A phenylalanine sat in the loop just past the target's N-terminal helix, between that helix's greasy side chains and an arginine-rich surface nearby. The target was a co-chaperone DjlA N-terminal domain-containing protein from Rhodobacterales, possibly just one domain of it, and the binder was a helical miniprotein of 88 residues. All the structures and binding effects here came from computation, and none were measured in a lab.

Target sequence: MIDALRSLFRPDAAPRSEVSADVAVAALLVDAARADDQYKPEERRAVVALLEHMFGLEHPEAELLCEKGEAAQAAAADIVRFTRVVKFAMEEDERIRLMEALWEIVLIDRDRDPEEDALLRRLAPLLAVSDHDSALGRQRVLARLAAG

Starting binder: SDEEEIRAFFYAFYNFMRRNGYDPDNYDDIAKAFEQFLEQLIEEEGEFENLEELYEYFGIYNEEDLAYFVDEITDYFLYYRYTDPYFQ

Predicted complex (target, then binder):
């Protein structure tokens, strides 16, 4: 049993680079977009637009950040590495805005399985966002989508 | 695989919490239970003499290190509880 703990927390001979907060955010948004084993162009465009808004980036810079997020997400064994970067690098209001952005990605495809909503609710504690603030973020997204 | 061993570890920890009356959704209970779970594993496996030796092996030398370690364990415990077929 203790060997499993070694596998999780082992000091590697080669240091693992911790990604920057902007790459961690991008990786989490991409992970949400890939949750149903499809990565639709509309979801990717939403990720890029969210990165533009969240970080004040021009489109080419946000596109590059999205590509870094895609690479980081594909290489990672789990998302806990990204959620921990966000939890320690970002303030509460920023984490709440990220949680809302994650809801936007999931809710853009109205044909998504209700289990995807459950998975996203599980992200809130990993980002140190209350269930209440996550639910409010979800409601704000639904209101925006209803307004067109 | 390493991932299967890690999942089995957190499943055993979850069952330890349930058997000992700890609430697996309560962060204070997770922290307390994890310490007791490690003490049980030390006694059963015999690789470390005590919890302090185990903590030193993982680079845990003070209360700040321990708080970070427990916080990281808690994040992984929650992750595996919600994504792992062992918990179904």
């Amino acid at each position: 049993m203790i060997d499993a703990l070694r596998s999780l927390f082992r000091p590697d001979a080669a240091p693992r680079s911790e990604v920057s907060a902007d790459v961690a955010v991008a990786a989490l948004l991409v992970d949400a977009a890939r949750a149903d084993d499809q990565y639709k162009p509309e979801e990717r465009r939403a990720v890029v637009a969210l990165l533009e808004h969240m970080f004040g980036l021009e489109h080419p810079e946000a596109e590059l950040l999205c590509e870094k997020g895609e690479a980081a997400q594909a290489a990672a064994a789990d998302i806990v590495r990204f959620t921990r970067v966000v939890k320690f690098a970002m303030e509460e209001d920023e984490r709440i805005r990220l949680m809302e952005a994650l809801w936007e990605i999931v809710l853009i495809d109205r044909d998504r399985d209700p289990e995807e909503d459950a998975l996203l609710r599980r992200l809130a504690p990993l980002l140190a966002v209350s269930d209440h603030d996550s639910a409010l973020g979800r409601q704000r997204v639904l209101a925006r989508l209803a307004a067109g | 695989s390493d991932e299967e061993e890690i999942r089995a570890f957190f499943y055993a920890f979850y069952n330890f919490m349930r058997r000992n009356g700890y609430d697996p959704d309560n962060y204070d209970d997770i922290a307390k239970a994890f310490e007791q779970f490690l003490e049980q594993l030390i006694e059963e496996e015999g690789e470390f003499e005590n919890l302090e030796e185990l903590y030193e092996y993982f680079g845990i030398y003070n209360e700040e290190d321990l708080a970070y370690f427990v916080d990281e364990i808690t994040d992984y415990f929650l992750y595996y509880r919600y994504t792992d077929p062992y918990f179904q």

A script picked the substitutions. Each mutant was built on, and compared with, the best design up to that point, which I'll call the baseline.

The first mutant changed phenylalanine 10 to lysine and tyrosine 82 to glutamate. Phe10 had rested on the target's Leu8, while Tyr82 lay against the target's Arg122 and made a backbone hydrogen bond with it. The predicted effect was a severe impairment. No reliable bound arrangement emerged, so there were no new contacts to inspect. A charge facing leucine was a plausible culprit, though either substitution could have contributed.

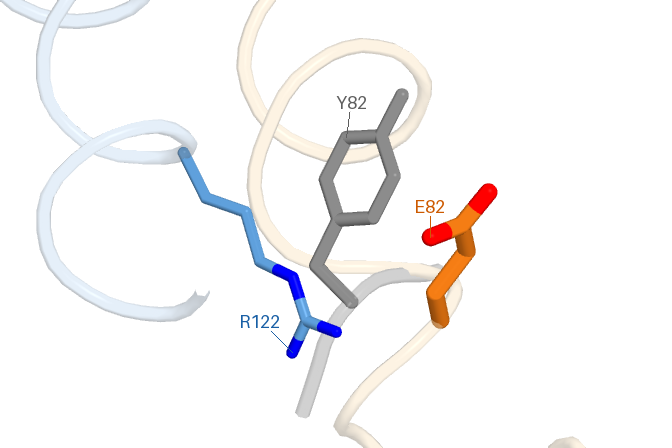
Tyrosine 82 to glutamate beside the target's Arg122, overlaid on the earlier pose, with the old side chain gray, the new one orange and target residues blue. Each close-up shows one of several predicted models, with close polar atoms joined by dashes; the text follows the consensus of the predictions, so the two can differ.

Next came isoleucine 6 to valine and phenylalanine 9 to lysine, both in the binder's first helix. Ile6 had covered the target's Ala4, Ser7 and Leu8, and Phe9 its Met1, Ala4 and Leu5. Against the baseline, predicted binding was weaker. Valine reached only Leu8 and lysine only Met1, and the binder's Asp2 lost its salt bridge to the target's Arg10. A shorter side chain and a charged one probably covered this nonpolar helix face poorly.

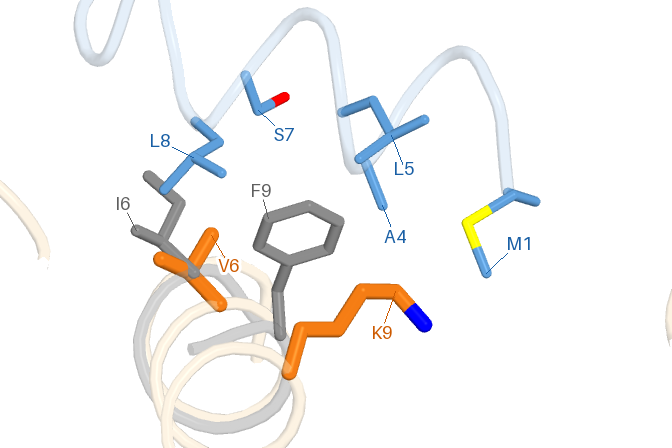
Isoleucine 6 to valine and phenylalanine 9 to lysine, with the target's Met1, Ala4, Leu5, Ser7 and Leu8.

Another mutant took glutamate 5 to leucine and glutamate 72 to tyrosine. Glu5 had only grazed the target's Ala4 and Ser7, while Glu72, in helix 4, lay against its Phe9 and Arg84. This variant was predicted to be a better binder than the baseline. Leucine settled onto Ala4. Tyrosine kept the old contacts, added the target's Leu8 and hydrogen-bonded to that residue's backbone. Both likely suited their nonpolar neighbors better than a carboxylate had, and the pair was carried forward.

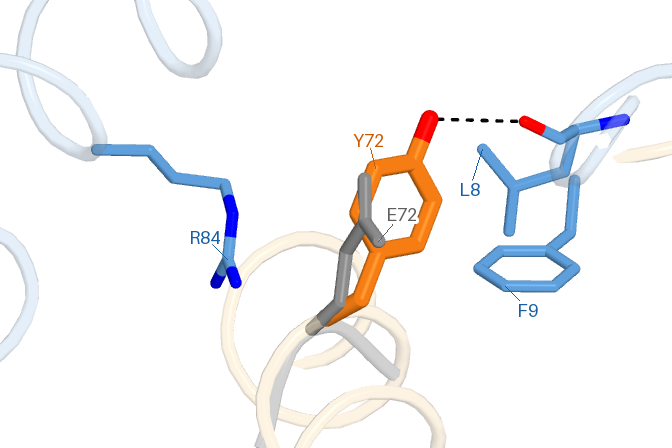
Glutamate 72 to tyrosine, with the target's Leu8, Phe9 and Arg84.

In helix 2, leucine 38 to arginine was paired with leucine 41 to proline. Leu38 had brushed the target's Leu5, and Leu41 had sat on its Met1 and Ile2. This form was expected to grip the target far less tightly. The complex could not be modelled with confidence. Proline disrupts helical hydrogen bonding and arginine is costly to bury, so either could have disturbed the binder's fold.

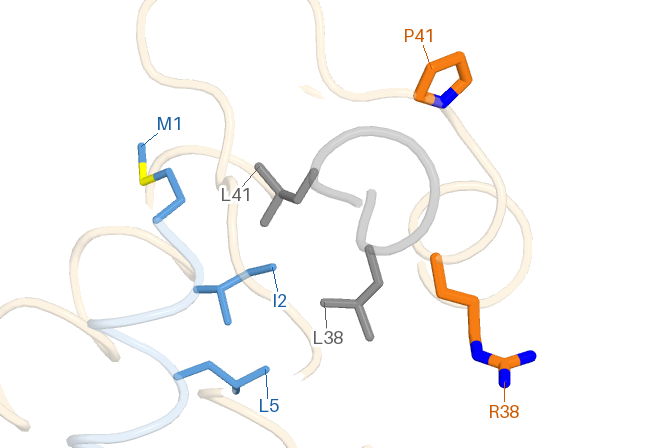
Leucine 41 to proline and leucine 38 to arginine, overlaid on the earlier pose, with the target's Met1, Ile2 and Leu5.

Phenylalanine 34 to methionine came with phenylalanine 58 to asparagine. Phe34 had skimmed the target's Leu5, whereas Phe58, in helix 3, pressed against its Leu5, Arg6 and Phe9. With these in place, the modelled interaction was undermined. Methionine made no lasting contact, and asparagine hardly reached the ring's former partners. A small polar amide probably left that space underfilled, despite some new packing elsewhere.

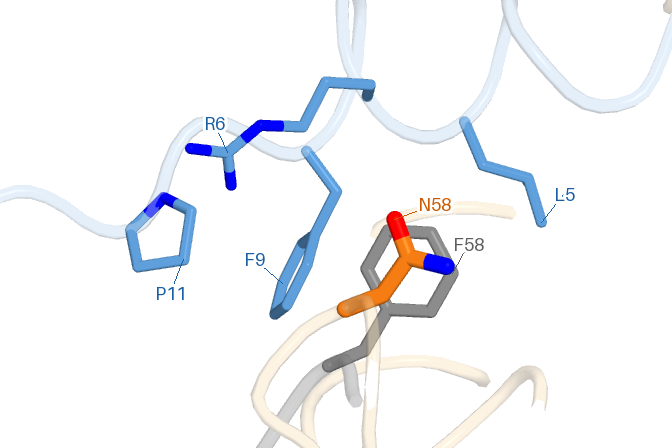
Phenylalanine 58 to asparagine, with the target's Leu5, Arg6, Phe9 and Pro11.

Back in helix 1, the substitutions were aspartate 2 to phenylalanine and leucine 5 to isoleucine. Asp2 had hydrogen-bonded to the target's Ser7 and paired with its Arg10, and the binder's Leu5 had rested on the target's Ala4. The change seemed to hurt predicted binding. Isoleucine still met Ala4, but phenylalanine only glanced off Ser7. Losing the aspartate's polar bonds was the likelier cause, although isoleucine also favors helices less than leucine does.

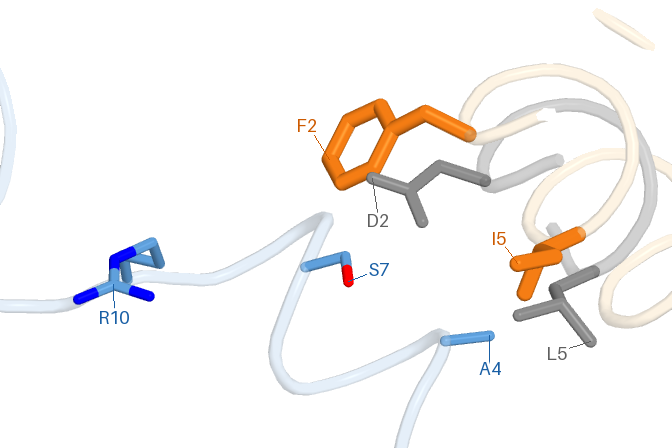
Aspartate 2 to phenylalanine and leucine 5 to isoleucine, with the target's Ala4, Ser7 and Arg10.

Then came tyrosine 57 to glutamate and threonine 83 to isoleucine. Tyr57 had leaned on the target's Arg6 and hydrogen-bonded to it, while Thr83 scarcely reached the target's Leu119. The prediction was a probable improvement. Glutamate formed a salt bridge with Arg6, and isoleucine lay against the target's Arg122. An unfavorable approach between the binder's Glu47 and the target's Asp3 also disappeared. Arginine offers both a charged tip and a nonpolar stem, so either substitution may have helped, and both joined the baseline.

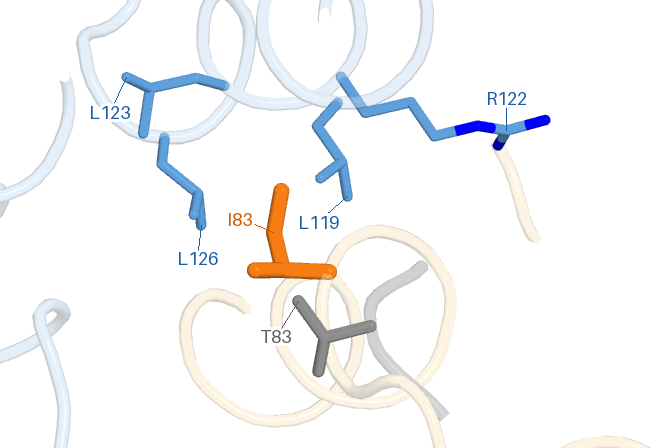
Threonine 83 to isoleucine, with the target's Leu119, Arg122, Leu123 and Leu126.

The next mutant combined aspartate 25 to serine with tyrosine 72 to valine. Asp25, in a loop, had made no persistent contact, while Tyr72 touched the target's Leu8, Phe9 and Arg84 and bonded to the Leu8 backbone. Computed binding was much weaker than the baseline's. Serine stayed clear of the target. Valine touched the target's Phe9 and Pro15 but lost Leu8 and Arg84, and the binder's Tyr68 and Phe69 lost contacts too. Valine was probably too short to span the site, and it had no hydroxyl to offer.

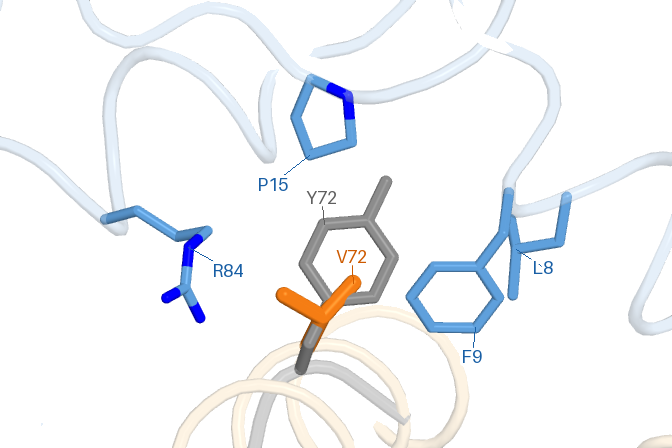
Tyrosine 72 to valine, with the target's Leu8, Phe9, Pro15 and Arg84.

Tyrosine 27 to arginine was tried with leucine 41 to isoleucine. Tyr27 had been at the fringe of the target's Pro125, and Leu41 on its Met1 and Ile2. The variant came out as a worse predicted binder than the baseline. Arginine found no stable partner, while isoleucine kept the old contacts and added the target's Leu5. However, the binder shifted position, and its Glu57 lost the salt bridge to the target's Arg6. That rearrangement may have cost more than the extra packing gained.

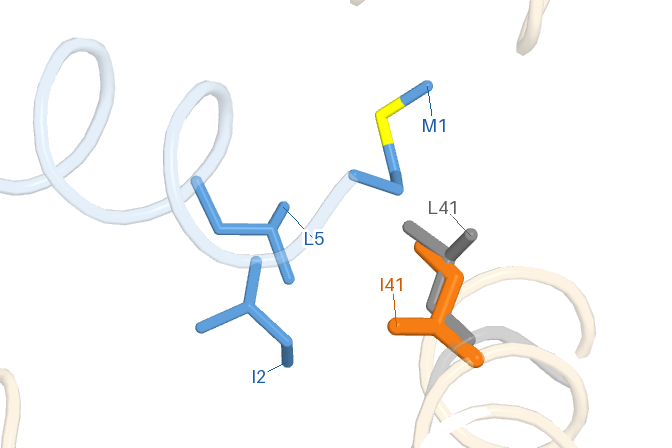
Leucine 41 to isoleucine, with the old binder overlaid on the new pose and the target's Met1, Ile2 and Leu5.

In helix 4, tyrosine 72 to threonine accompanied tyrosine 82 to glutamate. Tyr72 had bridged the target's Leu8, Phe9 and Arg84, and Tyr82 had lain along its Arg122. This form was predicted to hold the target less tightly. Threonine kept Phe9 and hydrogen-bonded to Arg84, and glutamate formed a salt bridge with Arg122. Those bonds apparently did not make up for losing the target's Leu8. Since Glu82 allowed a bound pose here, Lys10 looked more suspect in the first mutant.

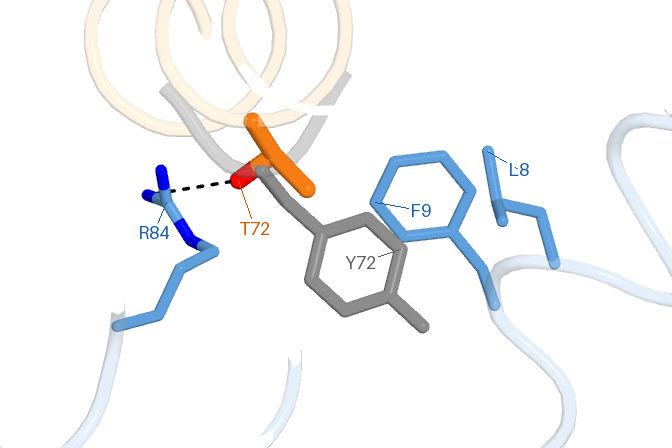
Tyrosine 72 to threonine, with the target's Leu8, Phe9 and Arg84.

Alanine 33 to glycine went in with isoleucine 73 to leucine. Ala33 had no regular contact with the target, and Ile73 lightly touched its Leu5 and Leu8. Once these were made, the computed interaction was weakened. Glycine remained out of contact, while leucine packed against the target's Leu5 and Phe9. The binder's Tyr68 and Phe69 lost their contacts with Phe9 and Leu5, respectively. Leucine may simply have displaced its neighbors, and glycine may have loosened helix 2.

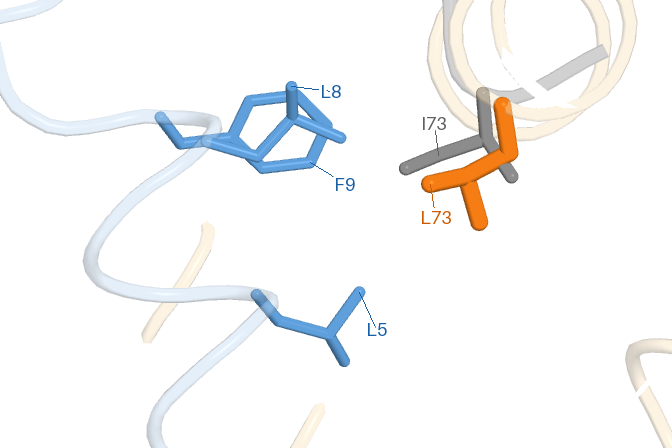
Isoleucine 73 to leucine, with the target's Leu5, Leu8 and Phe9.

Another pairing was leucine 38 to phenylalanine and tyrosine 72 to phenylalanine. Leu38 had just reached the target's Leu5, and Tyr72 had its backbone bond to Leu8 alongside its packing. The change appeared to hurt in the prediction. Phe38 rested on the target's Leu5, while Phe72 kept the target's Phe9 and Arg84 but lost Leu8 entirely. This suggested that the tyrosine hydroxyl anchored the ring, though added bulk at position 38 could have shared the blame.

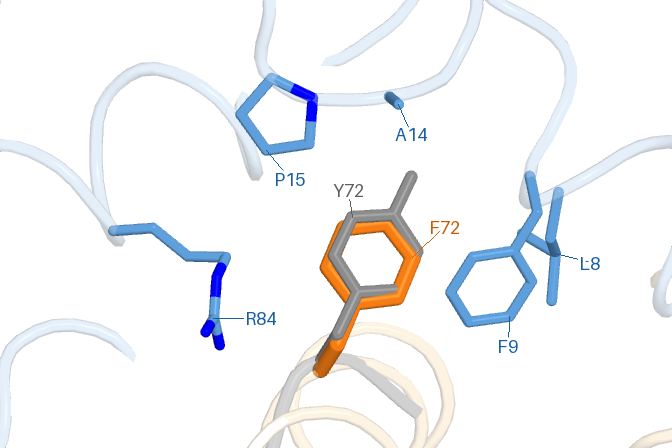
Tyrosine 72 to phenylalanine, with the target's Leu8, Phe9, Ala14, Pro15 and Arg84.

Two loop substitutions followed, phenylalanine 48 to tryptophan and glycine 59 to alanine. Phe48 had sat against the target's Ile2, and Gly59 had no consistent partner. The modelled result was a probable impairment. Tryptophan still met Ile2 and alanine picked up the target's Pro11, so the contacts did not explain it. Loop strain was one possibility, since glycine permits backbone angles that alanine resists.

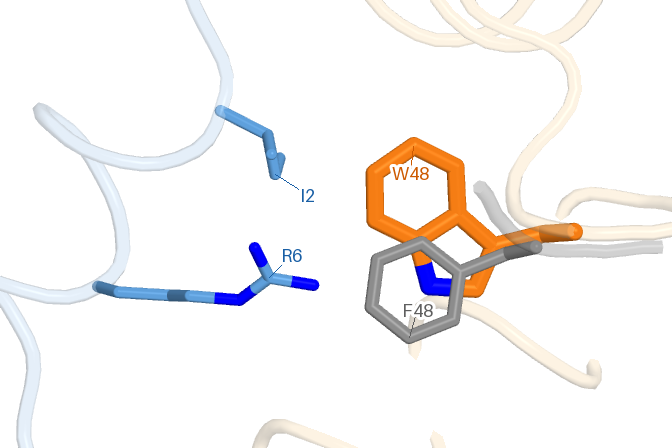
Phenylalanine 48 to tryptophan, with the target's Ile2 and Arg6.

Leucine 38 to tyrosine was combined with glutamate 47 to phenylalanine. Leu38 had been marginally in touch with the target's Leu5, and Glu47 had a salt bridge to its Arg6. Predicted binding was weaker than the baseline's. Tyrosine packed against Leu5, but phenylalanine only brushed the target's Ile2, and the binder's Glu45 lost its hydrogen bond to the Ile2 backbone. Giving up those polar links probably outweighed the added packing.

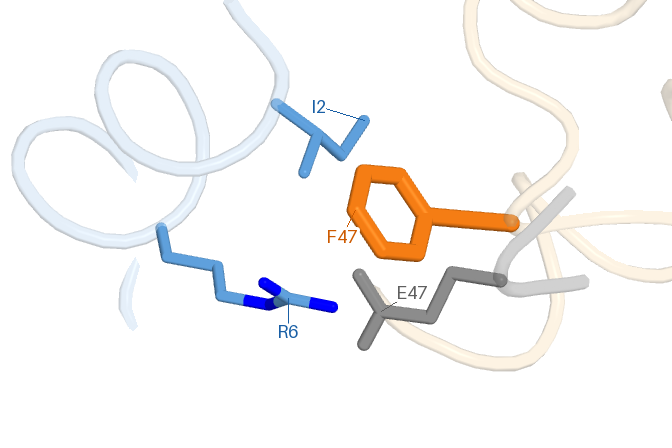
Glutamate 47 to phenylalanine, with the target's Ile2 and Arg6.

Glutamate 47 to glycine was tested alongside tyrosine 68 to histidine. Glu47 had paired with the target's Arg6, and Tyr68 had rested on its Phe9. This variant was expected to be a poorer binder than the baseline. Glycine held no contact, and histidine left Phe9 and merely grazed the target's Arg84. The result again fit a need for an acid near Arg6, though the lost aromatic contact could also have mattered.

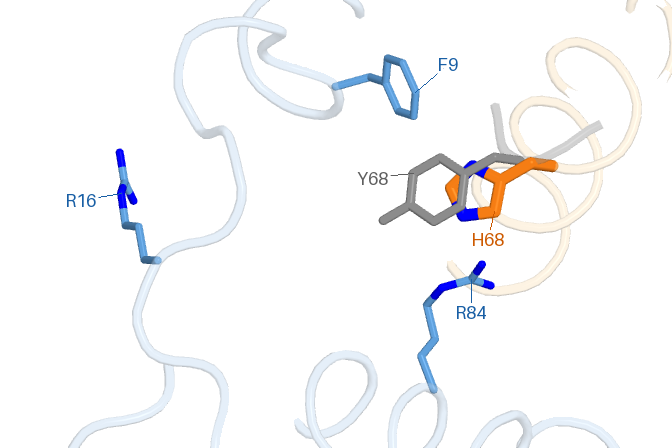
Tyrosine 68 to histidine, with the target's Phe9, Arg16 and Arg84.

Farther along helix 4 came tyrosine 76 to isoleucine and tyrosine 79 to tryptophan. Tyr76 had touched the target's Leu8, Asp78 and Val80 and hydrogen-bonded to Asp78, while Tyr79 covered its Asp78, Ile79, Val80 and Leu126. The modelled grip was far looser. Isoleucine kept the packing but lost the hydrogen bond. Tryptophan retained Ile79 and Leu126 and gained the target's Leu123, but left Asp78 and Val80. Contacts along the target's first helix slipped too, suggesting that these tyrosines helped seat the whole binder.

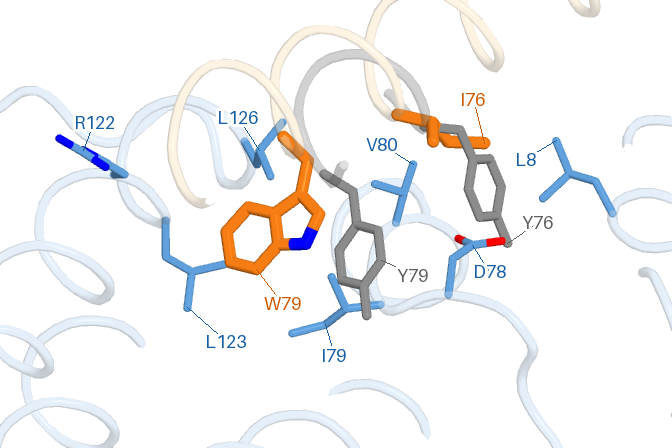
Tyrosine 79 to tryptophan and tyrosine 76 to isoleucine, with the target's Leu8, Asp78, Ile79, Val80, Arg122, Leu123 and Leu126.

The best design overall carried glutamate 5 to leucine, tyrosine 57 to glutamate, glutamate 72 to tyrosine and threonine 83 to isoleucine. It was predicted to bind far better than the start, with a confidently modelled interface.

Best binder: SDEELIRAFFYAFYNFMRRNGYDPDNYDDIAKAFEQFLEQLIEEEGEFENLEELYEEFGIYNEEDLAYFVDYITDYFLYYRYIDPYFQ

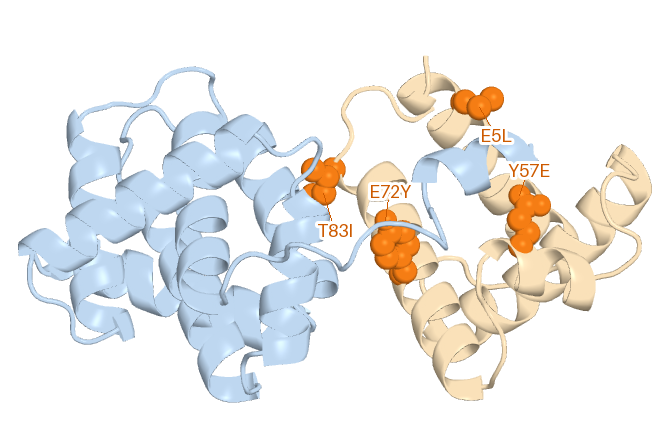
The whole final complex, with the target pale blue, the binder pale orange and the side chains that differ from the start as orange spheres.

Since substitutions always came in pairs, the lessons for single positions were inferences. The predictions favored nonpolar coverage of the target's N-terminal stretch, from Met1 to Phe9, by the binder's Leu5, Ile6, Phe9, Phe10, Leu41, Phe48, Phe58, Tyr68 and Phe69. They favored tyrosine at binder positions 72 and 76, where it could both pack and hydrogen-bond, to the target's Leu8 backbone and Asp78 respectively. Tyr79 covered the neighboring patch, and Tyr82 and Ile83 lay along the target's Arg122.

Around that core, the predictions favored acidic or polar partners on the binder: Asp2 for the target's Ser7, Glu45 for its N-terminal backbone, and Glu47 and Glu57 for its Arg6. The binder's Asp71 and Asp75, never varied, paired with the target's Arg84 and Lys87. The things to avoid were charges or small polar groups in the nonpolar core, proline or glycine in helix 2, removal of the acids or the bonding tyrosine hydroxyls, and extra bulk added just to gain a contact.